# Tuning a minibinder against a bacterial response regulator

The target is a bacterial response regulator, or possibly a single domain of one.

Target sequence: MKKILIAEDDPMLADIYSRKFEIGGFEVILASTGLEAVNKARETKPDVILLDLVLPEIDGFEALKQIREDKNLDKTKIIISSNLSQEDERQRAEDLGANGFITKANFTPQEMIEKVQEALLDN

Starting binder: SNLSPEERREVEEAIDRVLDILYVIIMKMRRVKFLLDKARAAGSGEAERYEREYERLLRQYQFYVRLWKRLLAQ

Structure prediction before any mutation:
Amino acid sequence: MKKILIAEDDPMLADIYSRKFEIGGFEVILASTGLEAVNKARETKPDVILLDLVLPEIDGFEALKQIREDKNLDKTKIIISSNLSQEDERQRAEDLGANGFITKANFTPQEMIEKVQEALLDN
Amino acid sequence: SNLSPEERREVEEAIDRVLDILYVIIMKMRRVKFLLDKARAAGSGEAERYEREYERLLRQYQFYVRLWKRLLAQ
Repeated sequence: MKKILIAEDDPMLADIYSRKFEIGGFEVILASTGLEAVNKARETKPDVILLDLVLPEIDGFEALKQIREDKNLDKTKIIISSNLSQEDERQRAEDLGANGFITKANFTPQEMIEKVQEALLDN
Repeated sequence: SNLSPEERREVEEAIDRVLDILYVIIMKMRRVKFLLDKARAAGSGEAERYEREYERLLRQYQFYVRLWKRLLAQ
């Protein structure tokens, strides 16, 4: 069973993502802040992280940076999630080591699961 | 649980559909809220239309949240 860490501070969206990914066959771990995301990534070593850019404490870019600095998480896939797609945000995520970038409004939850599964198949 | 494997599968499929509906409603509510805030700032008469649409979406949201909770209790 693949393990996903979902870093999302909106409790309604976190509940929806959690249930959808559980139905999709994932063990789900939730974080509601950027710092909690980093800590839980280190503790649980998930297969994939769905990481929102707008998070309390530290934002998603800073969380991405800290996770990529941890050698024990080198193989963890990280997909940045954003409300609005801007090319500079996508490029910055890629430069910091993200494996993918999703604009929430452009994808159904099922399409997001498919994007996550695609990222897990890439080496 | 009193559900057969087939009935459990049907409940899980219903939950899956309800979550898709809720996601769409949430995305629409966010868009309408953005437009409402913009219209209010501009003093636009459109604000009343966006307010009514937001309230309609909120009622739909509340209905499907209750349905989701009932399905989870199966």

Every structure and binding outcome here is a computed prediction, and nothing has been measured.

## E12K

Introducing E12K into the binder keeps its predicted affinity about the same. Glu12, on the binder's first helix, only grazes the target's Arg19, and lysine finds no lasting partner. So loose a contact may explain why reversing the charge matters little. The starting design remains the running best.

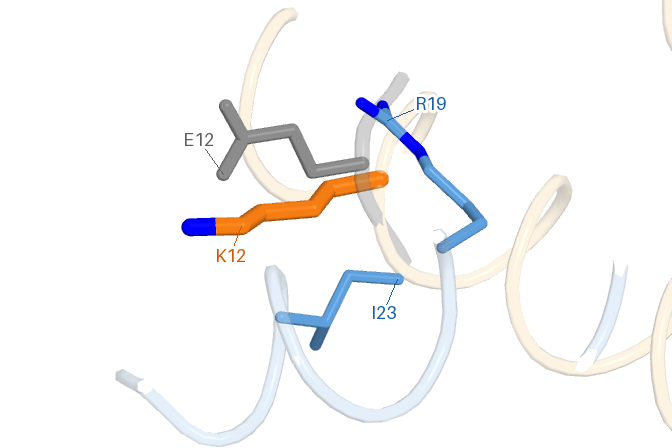
E12K near the target's Arg19 and Ile23, with the old side chain in gray, the new one in orange and target residues in blue. These views use one predicted model apiece and draw its polar contacts as dashes; the text follows the consensus of the predictions, so the two can differ.

## Y23K

If the binder takes on Y23K, its engagement with the target will likely be severely impaired. Tyr23, on the first helix, nestles against the target's Leu13, Tyr17 and Pro109 and hydrogen-bonds to the backbone of Lys104. With lysine, no reliable bound arrangement emerges. A flexible, charged chain is probably a poor substitute for a ring in this largely nonpolar pocket, and tyrosine stays.

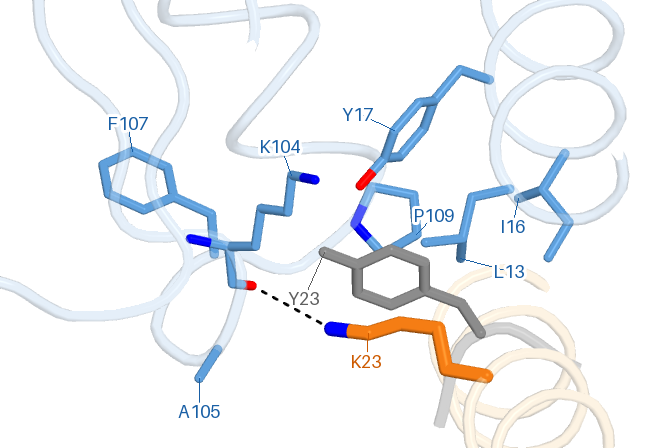
Y23K among the target's Leu13, Tyr17, Lys104 and Pro109.

## D16N

The effect of D16N on predicted binding is neutral. Asp16, on the binder's first helix, forms a salt bridge with the target's Lys20, and the similarly sized asparagine replaces it with a hydrogen bond. A neutral polar partner seems sufficient, though the running best keeps aspartate.

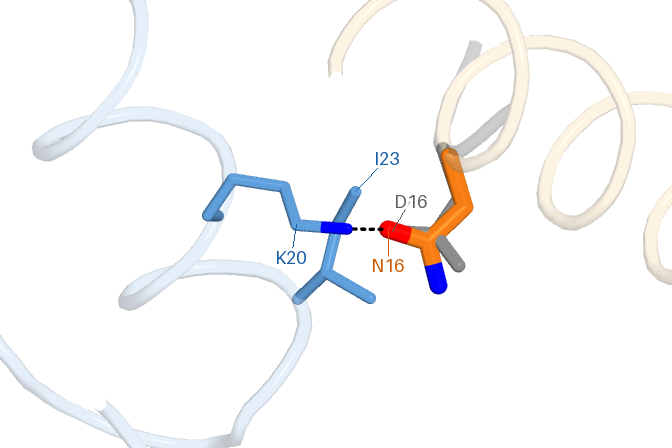
D16N beside the target's Lys20 and Ile23.

## Y23H

Introducing Y23H raises the binder's predicted affinity. Histidine gives up tyrosine's contact with the target's Leu13 and the bond to the Lys104 backbone, but stays against Tyr17 and Pro109 and adds a hydrogen bond to Tyr17. The binder's Met27 also gains contact with the target's Lys104 and Ala105, so the smaller ring may let the helix settle differently. This variant becomes the running best.

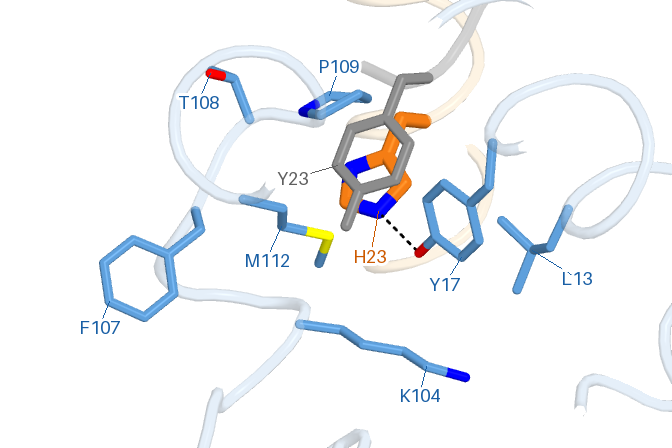
Y23H with the target's Leu13, Tyr17, Lys104 and Pro109.

## M27R

With M27R, engagement will likely be badly impaired. The binder's Met27, one turn along from His23, lies against the target's Leu13, Lys104 and Ala105. The arginine variant cannot be placed on the target with confidence, plausibly because it brings positive charge to a greasy contact beside a lysine. Methionine is retained.

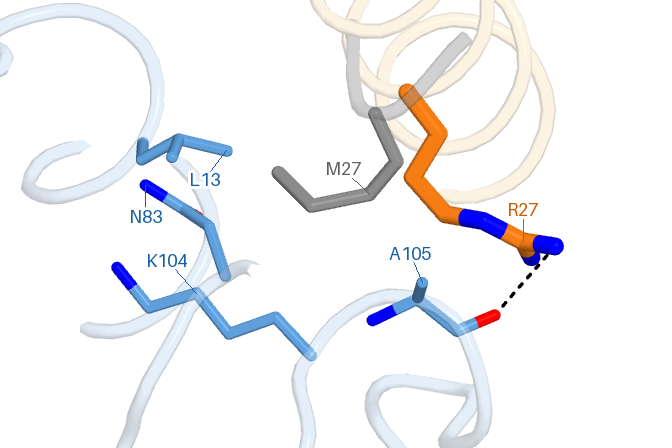
M27R near the target's Leu13, Lys104 and Ala105.

## D16R

The effect of D16R on modelled binding is detrimental. Arginine keeps a backbone hydrogen bond to the target's Lys20 and reaches Ile23, but the salt bridge is gone, and the binder's Trp68 loses touch with the target's Met12. Since asparagine is tolerated, added bulk or positive charge is a likelier cause than the missing bridge. Asp16 stays.

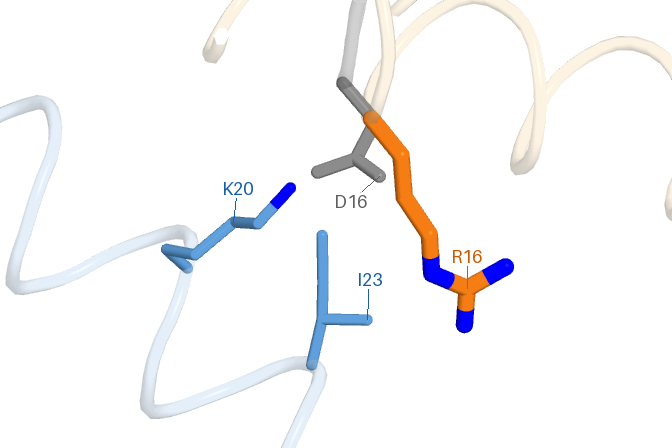
D16R next to the target's Lys20 and Ile23.

## M27G

Introducing M27G sharply lowers predicted affinity, and again no dependable complex appears. Glycine removes the side chain that covers the target's Leu13, Lys104 and Ala105, and it also tends to destabilize helices. Together with M27R, this suggests the position needs nonpolar bulk, so Met27 remains.

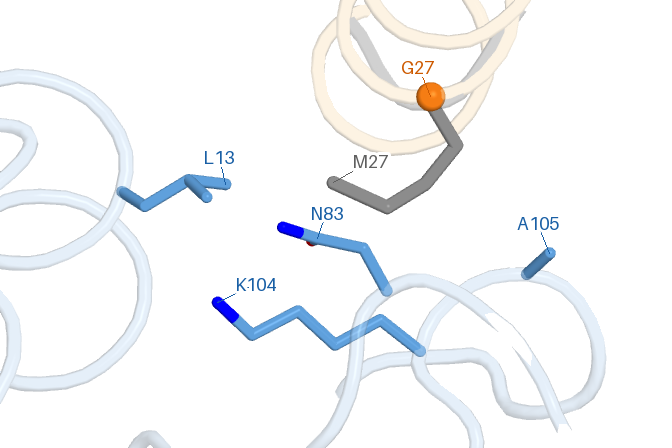
M27G with the target's Leu13, Lys104 and Ala105.

## R30N

If the binder takes on R30N, its engagement will likely be greatly enhanced. Arg30, further along the first helix, forms a salt bridge with the target's Asp10 and touches Asn83, but also sits near the positively charged Lys104. Asparagine stays against Asn83 and hydrogen-bonds to it, while the binder's Leu22 gains contact with the target's Met12.

Relief from crowding and charge repulsion apparently outweighs the lost salt bridge. The running best is now Y23H/R30N.

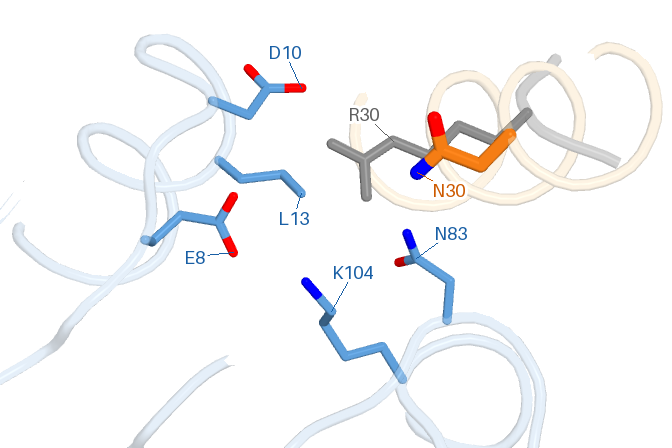
R30N among the target's Asp10, Asn83 and Lys104.

## I26M

The effect of I26M on predicted binding is strongly detrimental. On the binder's first helix, either side chain touches the target's Met12 and Leu13, although the binder's Leu22 now loses Met12. The contacts hardly explain so large a drop, but isoleucine's compact, branched shape may simply fit better. It is kept.

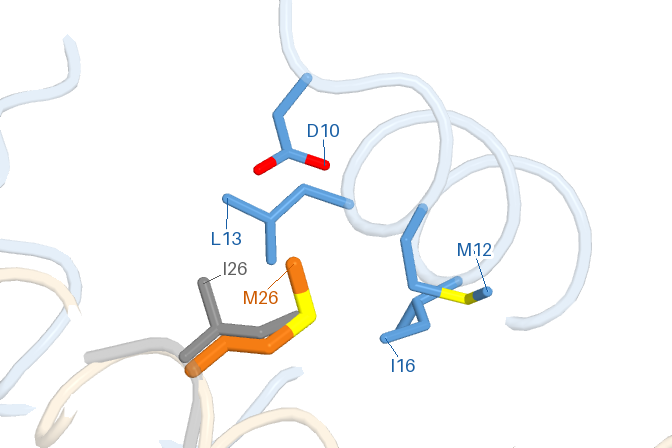
I26M against the target's Met12 and Leu13.

## D16Y

Introducing D16Y lowers predicted affinity. In the running best, Asp16 forms salt bridges with the target's Arg19 and Lys20, plus a backbone hydrogen bond to Lys20. Tyrosine trades all this for contact with Ile23. Like arginine, it may be too large for a spot suited to a short polar group, and it is dropped.

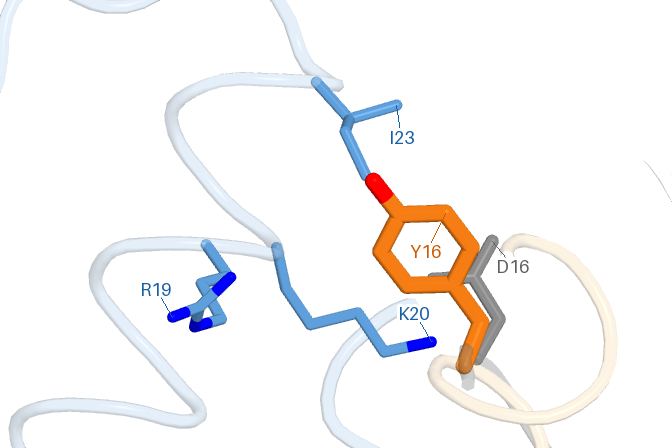
D16Y near the target's Arg19, Lys20 and Ile23.

## Y61M

With Y61M, engagement will likely be impaired. Tyr61, on the binder's second helix, rests against the target's Met12, a contact methionine does not sustain. The binder's Leu22 also loses that partner, and its Asn30 and Phe34 lose their links to the target's Asn83 and Leu84, respectively.

New hydrogen bonds from the binder's His23 to the target backbone do not compensate. The broad ring may help steady the whole arrangement, and Tyr61 stays.

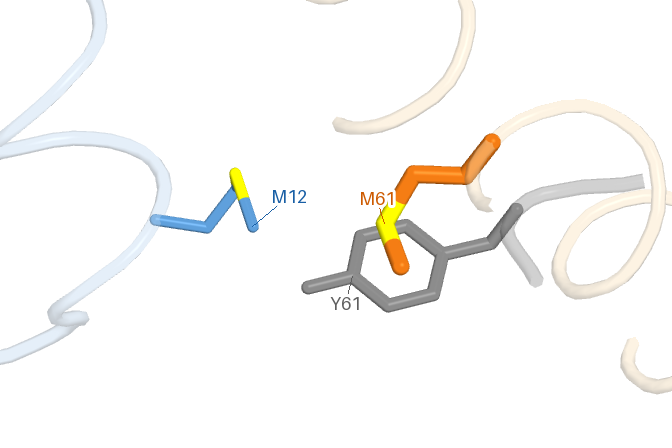
Y61M beside the target's Met12.

## N30H

The effect of N30H on computed binding is unfavorable. Histidine hydrogen-bonds to the target's Asp10 as well as Asn83, yet the binder's Leu22 loses the target's Met12. As with arginine, a larger residue here may hold the helix in a poorer position despite its extra polar contact. The running best keeps Asn30.

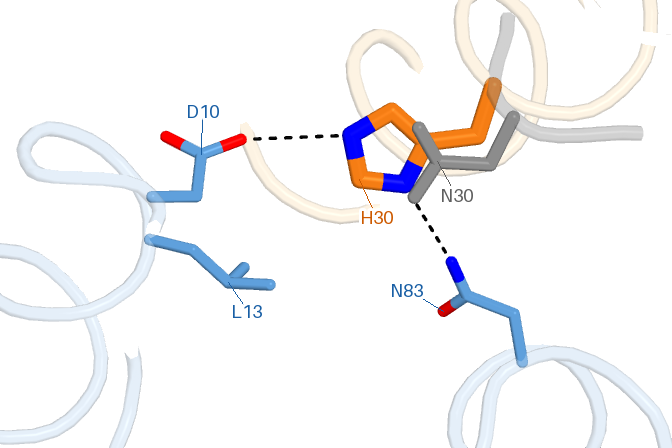
N30H with the target's Asp10 and Asn83.

## E12V

Introducing E12V greatly lowers predicted affinity. By now the binder's Glu12 forms a salt bridge with the target's Arg19, which valine only brushes. Lysine was tolerated in the starting design, so charge may not be the whole story: the bridge could matter more now, or branched valine could suit this helix poorly. Glu12 is retained.

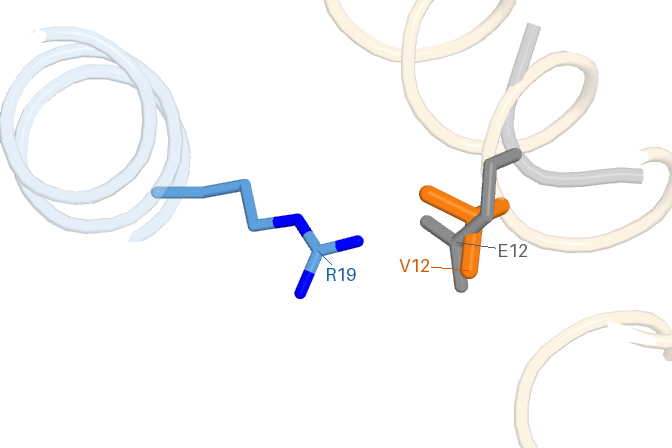
E12V near the target's Arg19.

## N30A

If the binder takes on N30A, its engagement will likely be preserved. Alanine still touches the target's Asn83 but cannot make asparagine's side-chain hydrogen bond. This suggests that R30N helps mainly by removing a long, charged side chain, with the bond adding little. Asparagine stays in the running best.

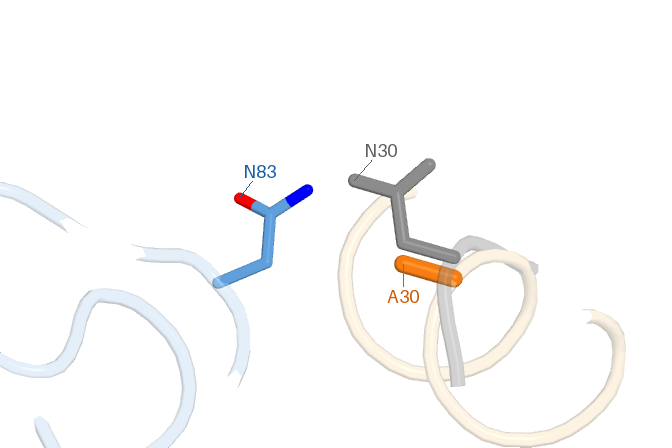
N30A beside the target's Asn83.

## L19R

The effect of L19R on predicted binding is severely detrimental. The binder's Leu19, on the first helix, leans on the target's Ile16 and Arg19. Arginine keeps these contacts and adds a salt bridge to the target's Asp15, but puts its charge close to Arg19.

The binder's Asp16 also loses its bonds to the target's Lys20, and its Tyr61 loses the target's Met12. Repulsion probably unsettles the wider interface, and leucine is kept.

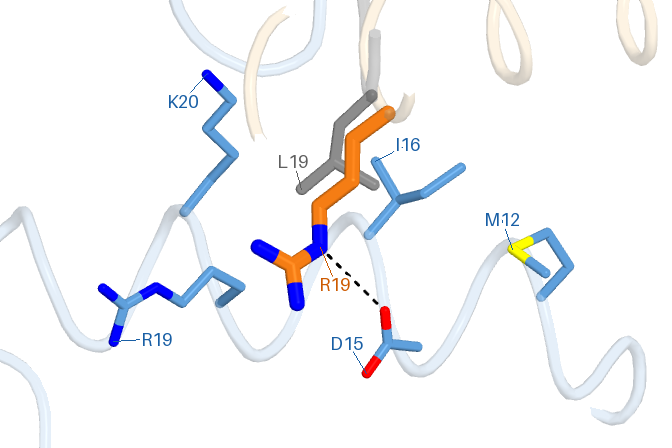
L19R among the target's Asp15, Ile16, Arg19 and Lys20.

## L72E

Introducing L72E raises predicted affinity. Leu72, near the end of the binder's second helix, scarcely reaches the target's Arg19, whereas glutamate lies against it and forms a salt bridge. The binder's Glu12 and Asp16 gain contact with the target's Ile23, and Asp16 sits more snugly against Lys20.

In exchange, the binder's Leu22 and Ile26 lose the target's Met12, and Asn30 loses its hydrogen bond. The new charge pair seems to draw the binder toward the target's basic patch. The running best becomes Y23H/R30N/L72E.

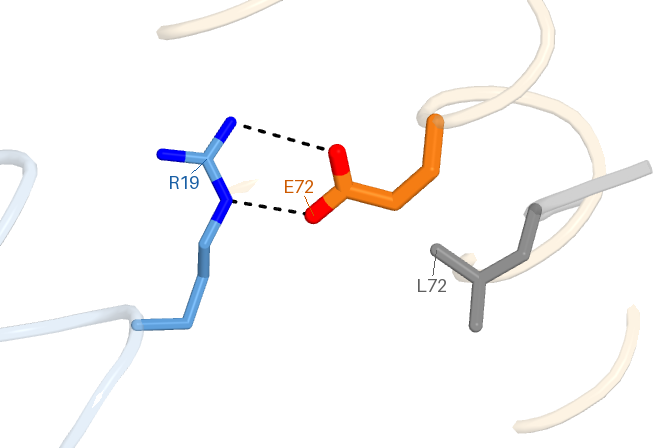
L72E next to the target's Arg19.

## D16N on the Y23H/R30N/L72E background

With D16N, engagement will likely be preserved here too. Asparagine keeps the contacts with the target's Lys20 and Ile23, including the backbone hydrogen bond, and again swaps the salt bridge for a hydrogen bond. Size and polarity appear to matter more than negative charge. Asp16 remains.

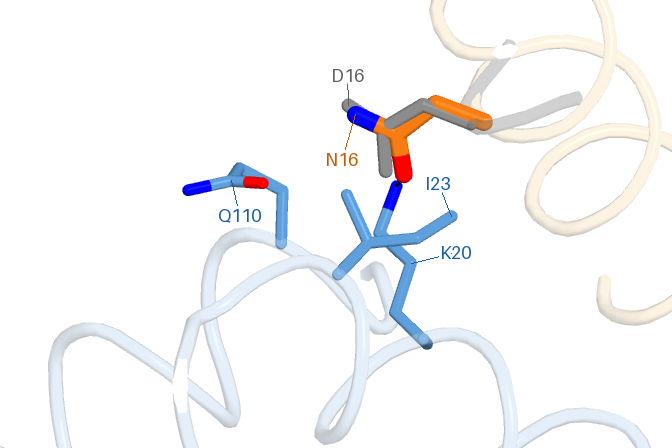
D16N with the target's Lys20, Ile23 and Gln110.

## H23Y

The effect of H23Y on predicted binding is neutral. His23 now hydrogen-bonds to the target's Tyr17 and the backbones of Lys104 and Phe107. Tyrosine keeps only the Lys104 bond but spreads onto Leu13, Thr108 and Met112, while the binder's Met27 loses the target's Ala105.

Broader packing may offset the lost bonds, and histidine's earlier advantage seems to depend on the surrounding sequence. The running best keeps His23.

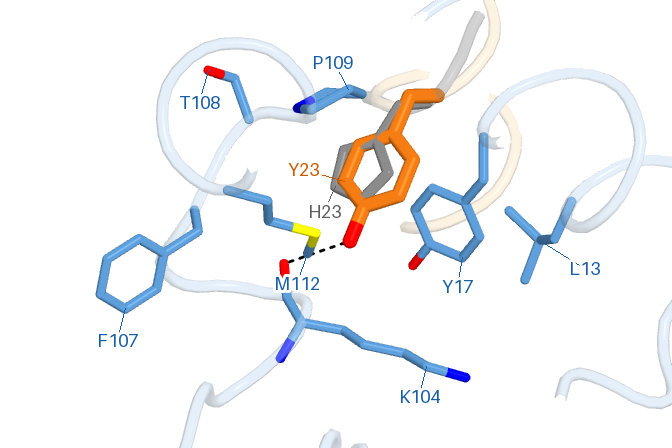
H23Y among the target's Leu13, Tyr17, Lys104, Phe107, Thr108 and Met112.

## E72Y

Introducing E72Y lowers predicted affinity. Tyrosine loses the salt bridge to the target's Arg19 and makes no persistent contact of its own. The contacts gained elsewhere with L72E disappear and those it cost return, supporting the idea that the charge pair drives that shift. Glu72 stays.

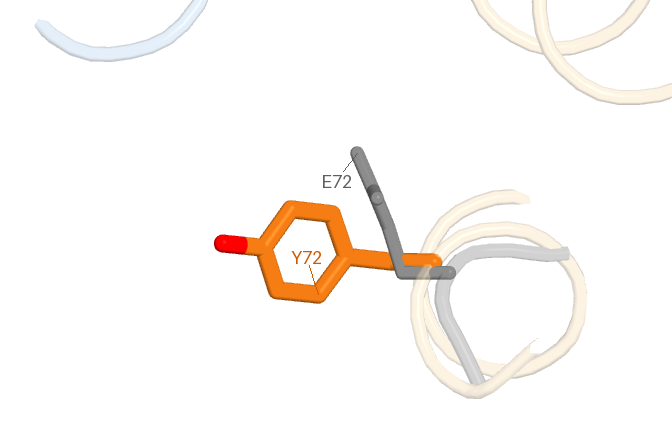
E72Y, with the old binder laid onto the new pose and no target residue close enough to be drawn.

## The final design

The best design overall is Y23H/R30N/L72E. It is predicted to bind far better than the starting design, and its interface is modelled with confidence.

Final binder: SNLSPEERREVEEAIDRVLDILHVIIMKMNRVKFLLDKARAAGSGEAERYEREYERLLRQYQFYVRLWKRLEAQ

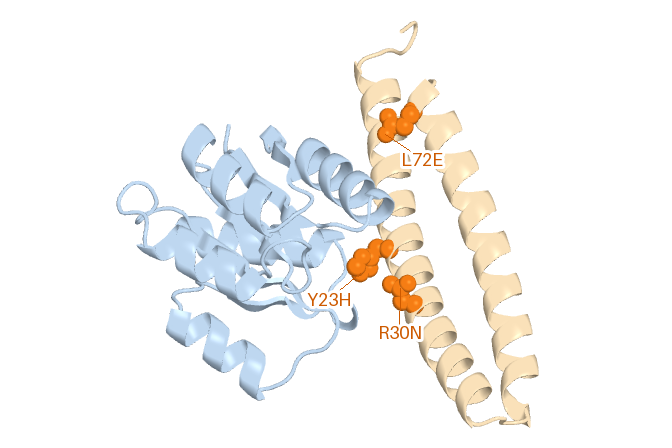
The final complex, with the target in pale blue, the binder in pale orange and the side chains changed by Y23H/R30N/L72E as orange spheres.

## What this target wants from a binder

The predictions favor a nonpolar core along the binder's first helix: Leu19 against the target's Ile16, Ile26 against Leu13, and Met27 across Leu13, Lys104 and Ala105. Binder position 23 suits a ring that can hydrogen-bond, either histidine or tyrosine, beside the target's Tyr17 and Pro109. On the second helix, the binder's Tyr61 covers the target's Met12, and its Trp68, never varied, lies over the target's Asp15, Ile16 and Arg19.

Around that core, the predictions favor acidic partners for the target's basic patch. The binder's Glu12 and Glu72 pair with the target's Arg19, and its Asp16 and untested Asp20 pair with the target's Lys20, although asparagine serves about as well at position 16. Binder position 30 does best with something small and uncharged, such as asparagine or alanine.

The predictions disfavor positive charge at binder positions 16, 19, 23, 27 and 30, all near the target's Arg19, Lys20 or Lys104. They also argue against bulk at 16 or 30, valine at 12, glycine at 27, tyrosine at 72, and methionine in place of Ile26 or Tyr61. A new salt bridge or hydrogen bond appears worthwhile only when the residue making it also suits the space and charges around it.